Engineer: The target is a putative superoxide reductase from Bacteroidota, possibly a single domain of it: MPRVFKAIEIEKEEKEIKRDYLDRHMPHVICPDEVKRGEKFAVKVKLGDEYPHPDDHDHYISLIQLWNRETLLAEARYTAGVYGTLPSHVEIDFYIVAPDVSMNLSAMSVCTKHGLWQSEDRAVKVI

The starting design is an 80-residue minibinder: GVEDWYLAEKWELDGIEVYVFENKNTDDIVTLSIIPDDDDEDYAGLNLQYAGKNKIEFREIRAPKEEALEAAREFIEEVQ

Computed backbone of the complex, before any changes:
């Protein structure tokens, strides 16, 4: 995945100052640590842990992408209002089949007002 | 100074142009996203992000597209 927001080890004090802005935009990849080759499994992408994102006509999450290394696996496109025009933690479950080699998953989200946001890498061991 | 920064990556998604600047001397980065304005094609939402070990800063500006790179330069000068 091309870099949008490079993860740097940021001091904890500085993260607290911008916590809500960071949290509401940050996608998280949630899946098993290990999967069996050929097994279908779920990969959840969820934005934020504490702060929901707006779902307004001109300010919403329009796109979520799931990547394995440099390969786009899947994407979900949203229209404004699909979360009831209320702040929400945007999320989606992707179901994929484990390939023959271990994966390094990552996600990208697009905010129509605040640009593109990138998850940390999520390693998945294939056994 | 600004002279310590260079354009490391440029790419695009959904019409949003993205410029990633890196610092020669630190691990700090600045990302400029140019989000097209729905009403006026000469304008854009400029989203600026600074990420460094001891500093994180965000700025959003509605401005003419042609001013985007100067806005990034000014942001770097002010924040670094």

What is the site like?

Analyst: It includes the target's N-terminal stretch from Met1 to Ile10, a helix bearing Lys18, Tyr21 and Leu22, strand residues Leu63 and Arg77, and a hairpin from Met108 to Trp117. The binder faces it with a five-stranded sheet. All structures and effects here are a model's predictions, and real binding may differ.

Engineer: What about E9D, I16Y, V18F and F58K? Binder Glu9 hydrogen-bonds to the target's Arg3 backbone, Ile16 meets Leu116, Val18 grazes it, and Phe58 lies against Lys18, Tyr21, Leu22 and Trp117.

Analyst: Predicted affinity falls sharply, and no reliable complex emerges. Lysine plausibly suits that largely hydrophobic patch poorly, but any of the substitutions could contribute.

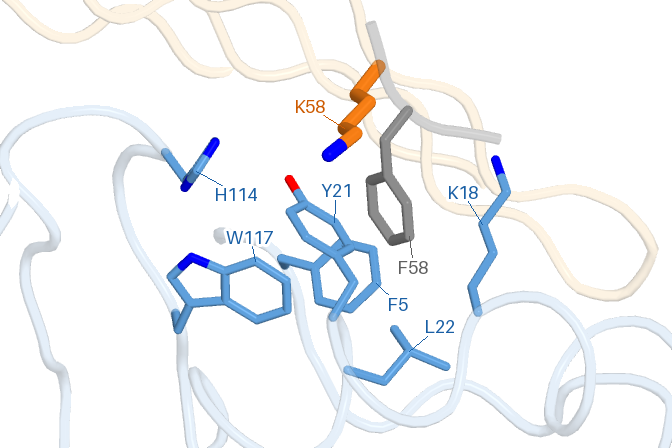
F58K near target Tyr21 and Trp117, with the old side chain gray, the new one orange and target residues blue. Here and below, any dashes link polar atoms that lie close in one sampled model; the text counts only contacts that most of the models share.

Engineer: And E9W, N47R, N54D and I56M? Besides Glu9's bond, these involve binder Asn47 on target His114, Asn54 brushing Glu11 and Glu14, and Ile56 against Ile10, Glu14 and Lys18.

Analyst: Predicted binding is much weaker, with the binder's placement uncertain. Asp54 might repel the target glutamates, though its effect isn't isolated.

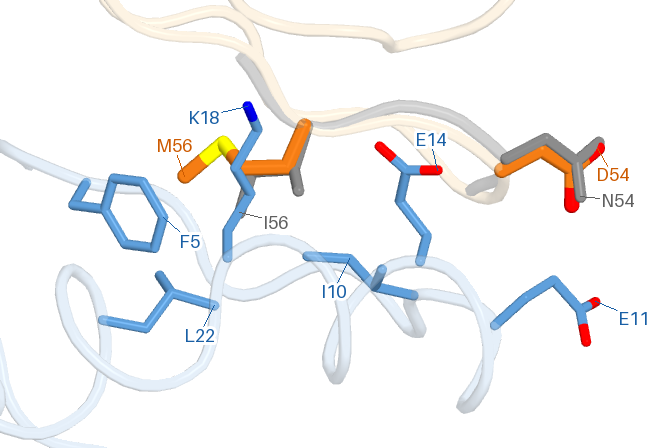
I56M and N54D overlaid on the parent's pose, near target Ile10, Glu11 and Glu14.

Engineer: What do D27G and E60K do? Binder Asp27 skims target Ile8, while Glu60 contacts Lys113 and hydrogen-bonds to His114.

Analyst: They bring a large fall in predicted affinity and no dependable pose. A positive charge beside target Lys113 may be unfavorable, or glycine may loosen the binder's loop.

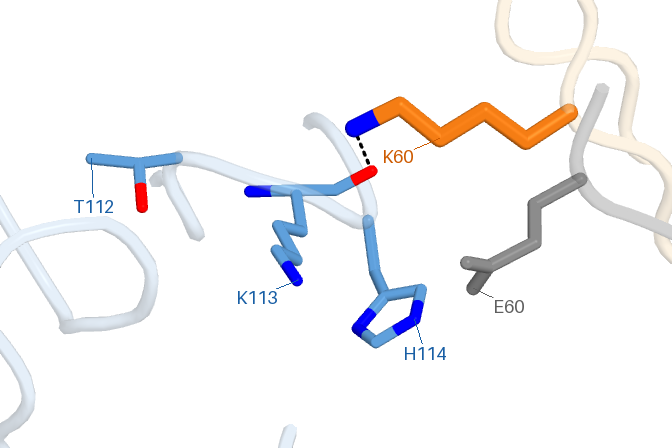
E60K beside target Lys113 and His114.

Engineer: Take L13R, D14N, Q49R and K53E. Binder Leu13 touches target Leu63 and Leu116, Asp14 pairs with Arg77, Gln49 rests on Phe5 and Trp117, and Lys53 shares a backbone bond with Glu11.

Analyst: Predicted binding is far weaker, and the model cannot settle on an arrangement. Charges beside hydrophobic residues and the removal of a salt bridge are both plausible costs.

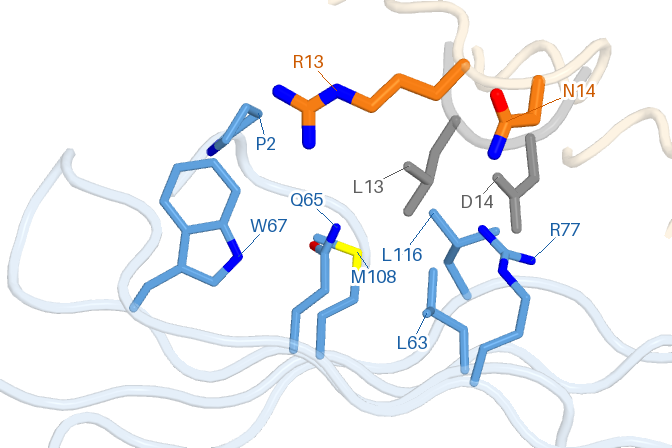
L13R and D14N overlaid on the parent's pose, near target Leu63, Arg77 and Leu116.

Engineer: How about E22Y, I35D, K53Y and N54H? Binder Glu22 has no lasting partner, Ile35 leans on target Lys113, and Lys53 and Asn54 sit by Glu11.

Analyst: Predicted affinity falls steeply. Without a trustworthy pose, the cause stays unclear.

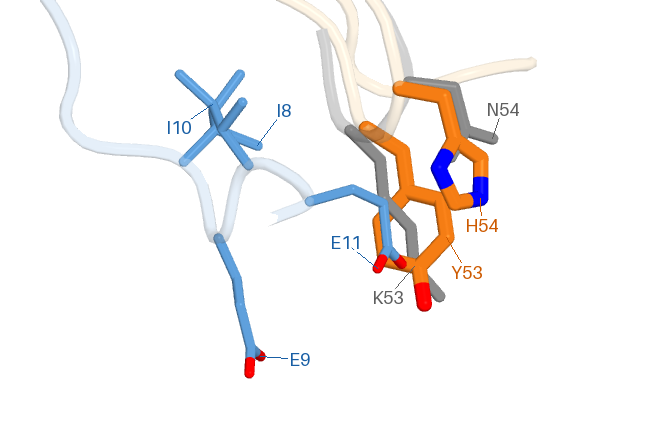
K53Y and N54H overlaid on the parent's pose, near target Ile10 and Glu11.

Engineer: And L13K with E57M? Binder Leu13 lies against the two target leucines, and Glu57 forms a salt bridge with Lys18.

Analyst: Again predicted binding is much weaker, with no well-defined complex. Both charged replacements for Leu13 accompany large losses, suggesting a hydrophobic preference, though neither comes alone.

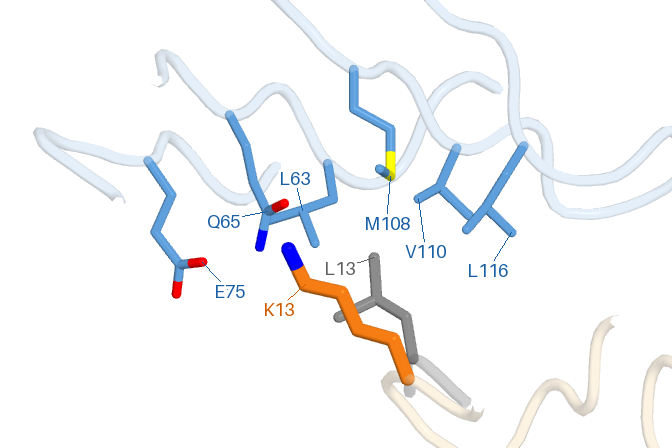
L13K overlaid on the parent's pose, near target Leu63 and Leu116.

Engineer: What about E57D, which shortens that partner of target Lys18?

Analyst: Predicted affinity rises, and this design becomes the parent. Asp57 only grazes Lys18, but binder Ile56 trades its backbone bond to target Glu14 for one to Lys18. Binder Asn47 gains a bond to the target's Lys113 backbone, while Lys53 leaves Glu11. The benefit may come from this reseating.

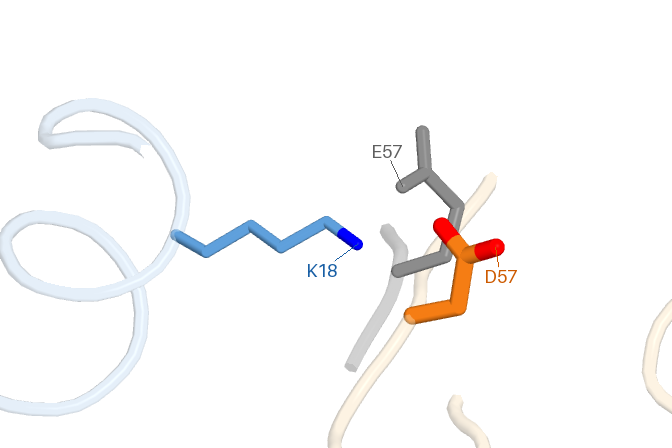
E57D beside target Lys18.

Engineer: What happens with S33N and E60R? Binder Ser33 lightly contacts target Gly115 and Leu116, and Glu60 hydrogen-bonds to His114.

Analyst: Predicted binding is far weaker. Asn33 bonds to the target's Leu116 backbone, and Arg60 keeps the His114 bond and reaches Tyr21, so contacts don't explain the loss. As with lysine, positive charge near target Lys113 is a suspect.

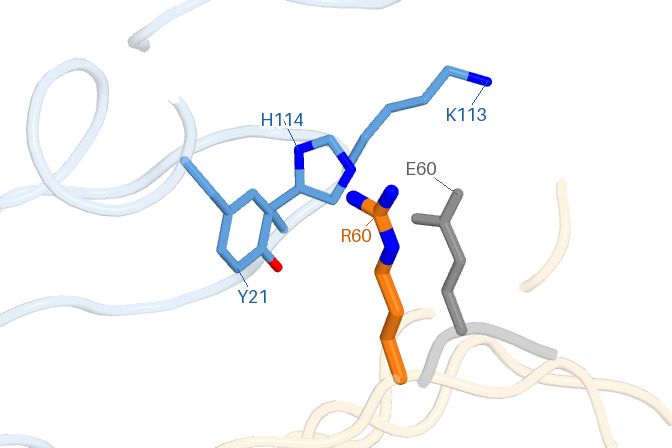
E60R near target Tyr21, Lys113 and His114.

Engineer: And S33E with I56M? Binder Ser33 has those light contacts, while Ile56 nestles among target Ile8, Ile10, Lys18 and Leu22.

Analyst: There is a large fall in predicted affinity. Glu33 bonds to the target's Leu116 backbone, but Met56 keeps only Ile10, and the binder shifts, losing contacts with Lys113 and His114. Branched isoleucine may fit better, although the added charge could also matter.

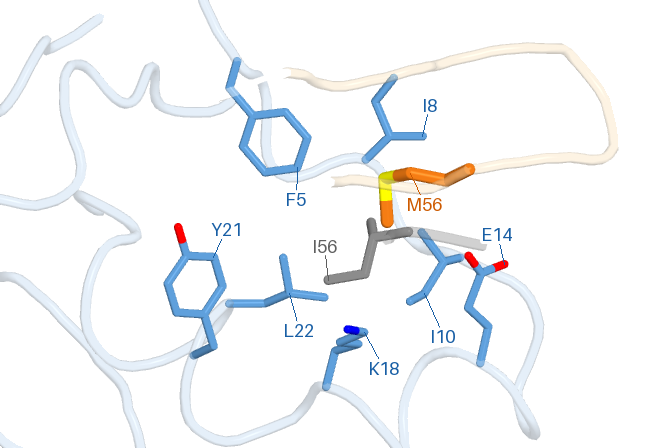
I56M near target Ile8, Ile10, Lys18 and Leu22.

Engineer: Consider E9D, D14Y, I35T and F58M. Binder Glu9 bonds to target Arg3, Asp14 pairs with Arg77, Ile35 touches Lys113 and His114, and Phe58 meets Lys18 and Tyr21.

Analyst: Predicted binding is much weaker, and the pose is unresolved. Tyrosine cannot keep the salt bridge, one of several possible causes.

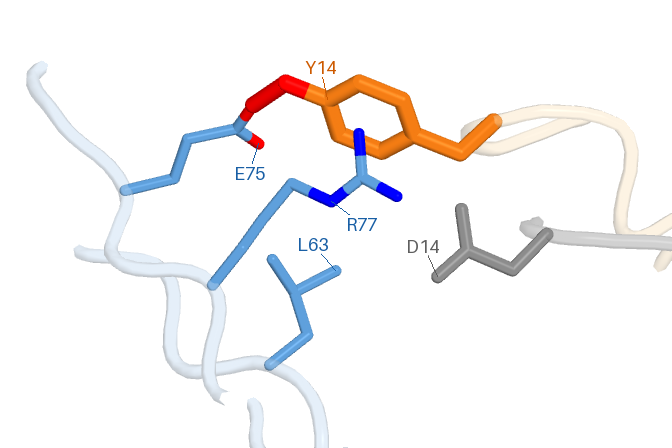
D14Y near target Leu63 and Arg77.

Engineer: What of W5Y, W11F, N47M and A51G? Binder Trp5 has no steady contact. Trp11 covers target Pro2, Val4, Met108 and Leu116 and bonds to Arg3. Asn47 bonds to Lys113 and touches His114, and Ala51 meets Phe5 and Ile8.

Analyst: Predicted binding is stronger, and all four carry into the new parent. Phe11 keeps target Pro2, Val4 and Leu116, Met47 spans His114 and Trp117, Gly51 just skims Ile8, and Tyr5 stays out of contact. Binder Gln49 gains a bond to the target's Leu116 backbone, while Glu9 loses its bond to Arg3. Flexible, nonpolar methionine may suit the target's rings, but the credit can't be divided.

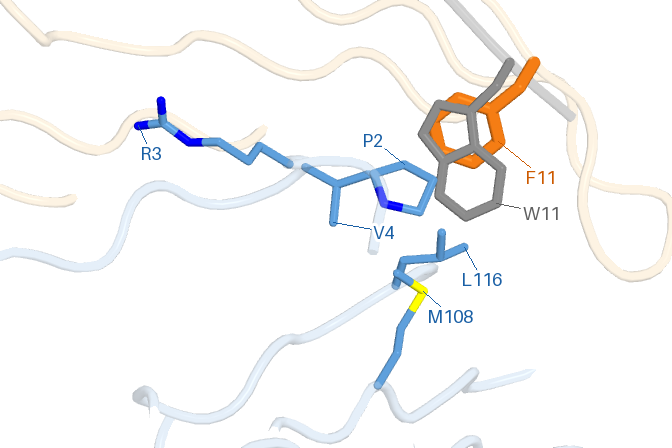
W11F near target Pro2, Val4, Met108 and Leu116.

Engineer: And E9Q with S33N? Binder Glu9 now only brushes target Pro2, and Ser33 still grazes Gly115 and Leu116.

Analyst: Predicted affinity rises, making this the parent. Gln9 rests on target Pro2 and restores the Arg3 backbone bond, while Asn33 meets Gly115 and bonds to the Leu116 backbone. Neutral amides can pair with backbone groups without burying a charge, which may explain the gain. It also points toward E60R in the earlier loss with S33N.

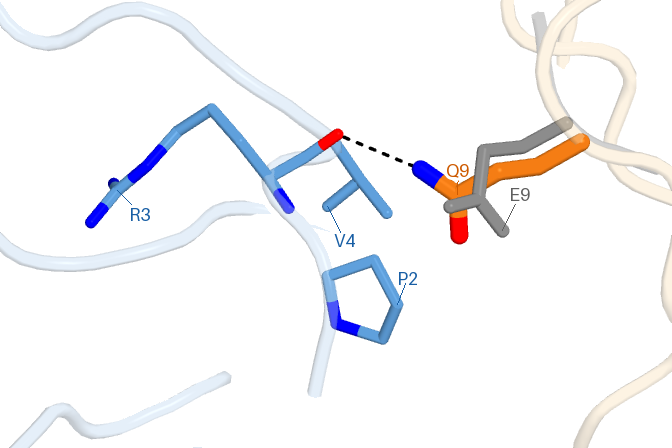
E9Q beside target Pro2 and Arg3.

Engineer: How do M47F and F58Y fare? Binder Met47 contacts target Tyr21, His114 and Trp117, and Phe58 contacts Phe5, Lys18, Tyr21, Leu22 and Trp117.

Analyst: Predicted binding is weaker. Phe47 keeps the same partners. Tyr58 bonds to the target's Lys18 backbone but loses Phe5, Leu22 and Trp117, so its hydroxyl may draw the ring from its pocket.

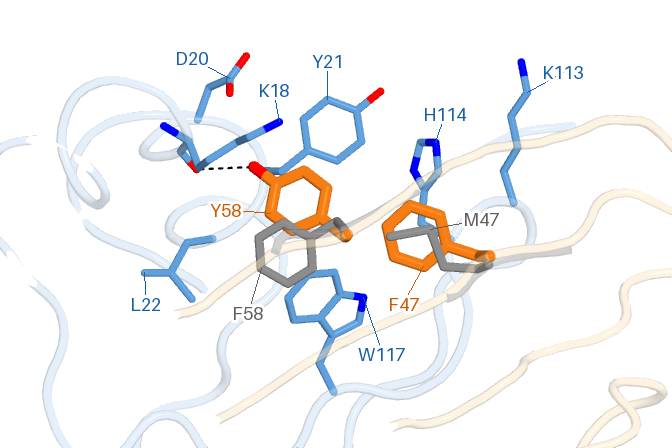
F58Y and M47F near target Lys18, Tyr21, His114 and Trp117.

Engineer: And V18F with F58W? Binder Val18 sits on target Leu116, and Phe58 occupies that pocket.

Analyst: Predicted affinity falls a long way. Phe18 reaches target Val4 as well, but binder Phe11 and Val20 lose it. Trp58 retains only target Lys18 and Tyr21. Either larger side chain could be crowding the interface.

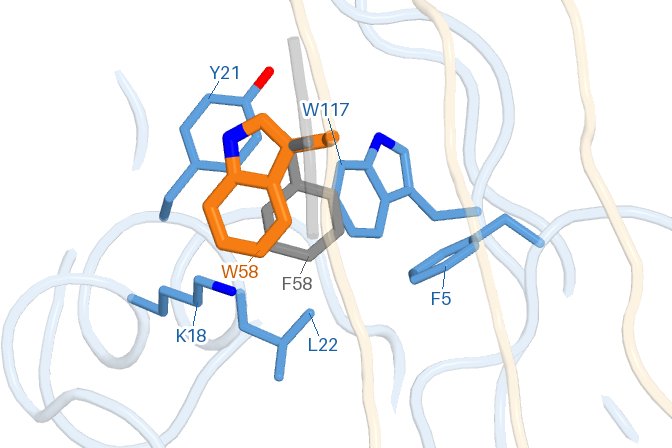
F58W near target Phe5, Tyr21, Leu22 and Trp117.

Engineer: What about V20K and D27Y? Binder Val20 touches target Val4, and Asp27's backbone bonds to Lys6.

Analyst: The result is much weaker predicted binding. Lys20 swaps target Val4 for a bond to Gln118, Tyr27 has no steady partner, and binder Gln9 loses Pro2 and Arg3. The hold on the target's N-terminal stretch appears to loosen.

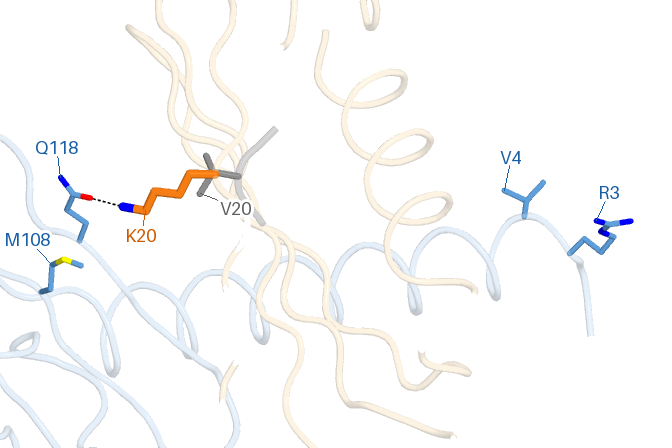
V20K near target Val4 and Gln118.

Engineer: And I16V, where the binder's isoleucine meets target Leu116?

Analyst: Predicted affinity is essentially unchanged, so the parent stays. Valine keeps the contact, suggesting the extra carbon adds little.

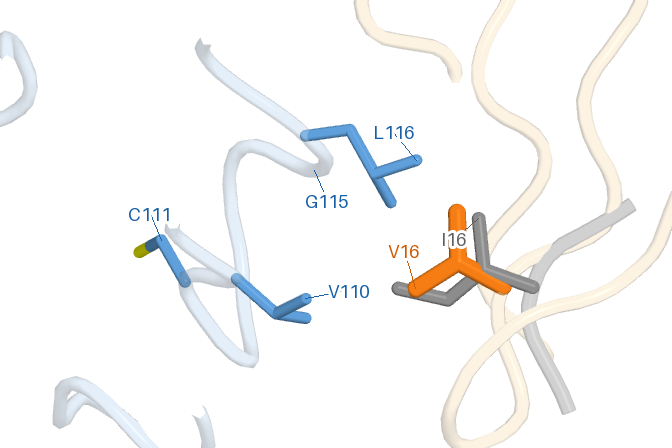
I16V beside target Leu116.

Engineer: What does F58L do in the pocket by target Tyr21 and Trp117?

Analyst: Predicted binding holds about level, and the parent keeps phenylalanine. Leu58 retains those two partners while losing Phe5, Lys18 and Leu22. Nonpolar contact with Tyr21 and Trp117 may matter more than having a ring.

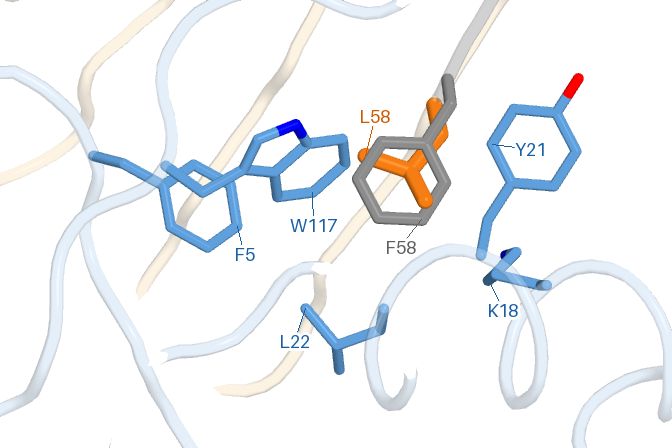
F58L near target Tyr21 and Trp117.

Engineer: And Q49Y? Binder Gln49 lies on target Phe5 and Trp117 and bonds to the Leu116 backbone.

Analyst: Predicted affinity falls. Tyr49 keeps target Phe5 and bonds to the Lys6 backbone, but gives up Trp117 and Leu116. Glutamine probably bridges the N-terminal stretch and hairpin better.

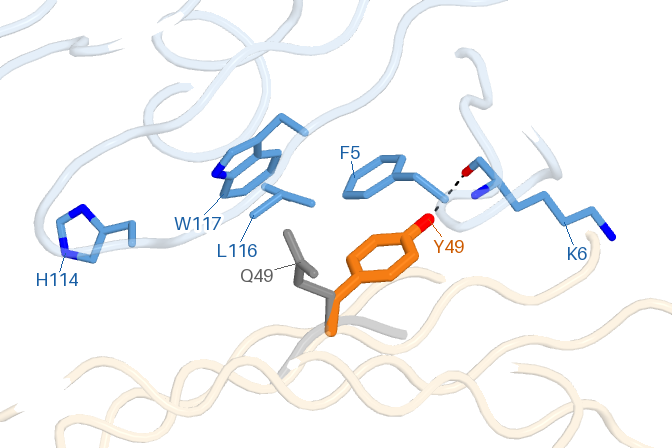
Q49Y near target Phe5, Lys6, Leu116 and Trp117.

Engineer: How about Q9E with F58Y? Binder Gln9 touches target Pro2 and bonds to Arg3, and Phe58 fills its pocket.

Analyst: Together they give weaker predicted binding. Glu9 loses the Arg3 bond, Tyr58 loses Phe5 and Leu22, and binder Asp38 comes near the like-charged target Asp58. This fits preferences for an amide at 9 and no hydroxyl at 58, without separating them.

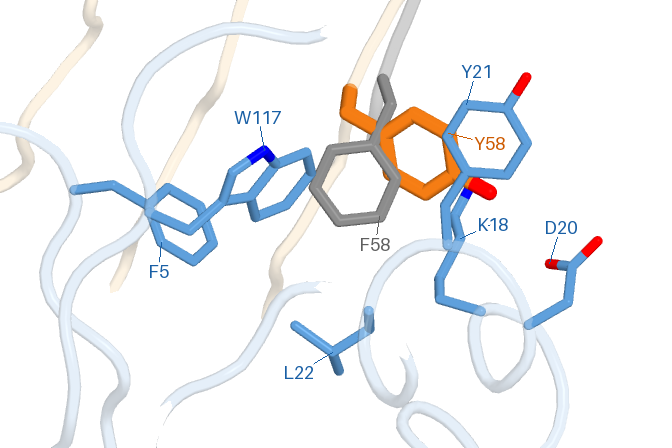
F58Y near target Phe5, Tyr21, Leu22 and Trp117.

Engineer: Which design comes out best?

Analyst: The one carrying W5Y, E9Q, W11F, S33N, N47M, A51G and E57D. Its predicted binding is far stronger than the start's, with a confidently modelled interface: GVEDYYLAQKFELDGIEVYVFENKNTDDIVTLNIIPDDDDEDYAGLMLQYGGKNKIDFREIRAPKEEALEAAREFIEEVQ

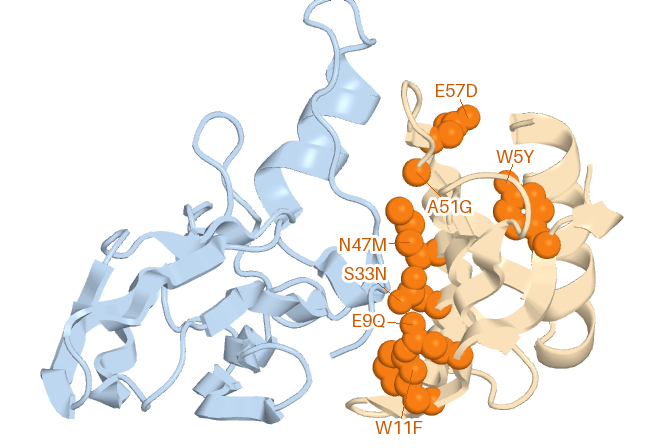
The final complex, with the target pale blue, the binder pale orange and the substituted side chains as orange spheres.

Engineer: So what does this target want from a binder?

Analyst: The predictions favor hydrophobic side chains at binder positions 11, 13, 16, 18 and 20, covering target Val4, Leu63 and Leu116. They also favor Met47, Ile56 and phenylalanine or leucine at 58, against the surface formed by target Ile10, Tyr21, Leu22 and Trp117. Binder amides Gln9, Asn33 and Gln49 bond to the target backbone at Arg3 and Leu116. Around the edge, binder Asp14, Asp57 and Glu60 meet target Arg77, Lys18 and His114.

The predictions disfavor tyrosine at binder position 49. More tentatively, since these substitutions come in groups, they argue against positive charge at 13, 20, 58 or 60, methionine at 56, and larger rings at 58.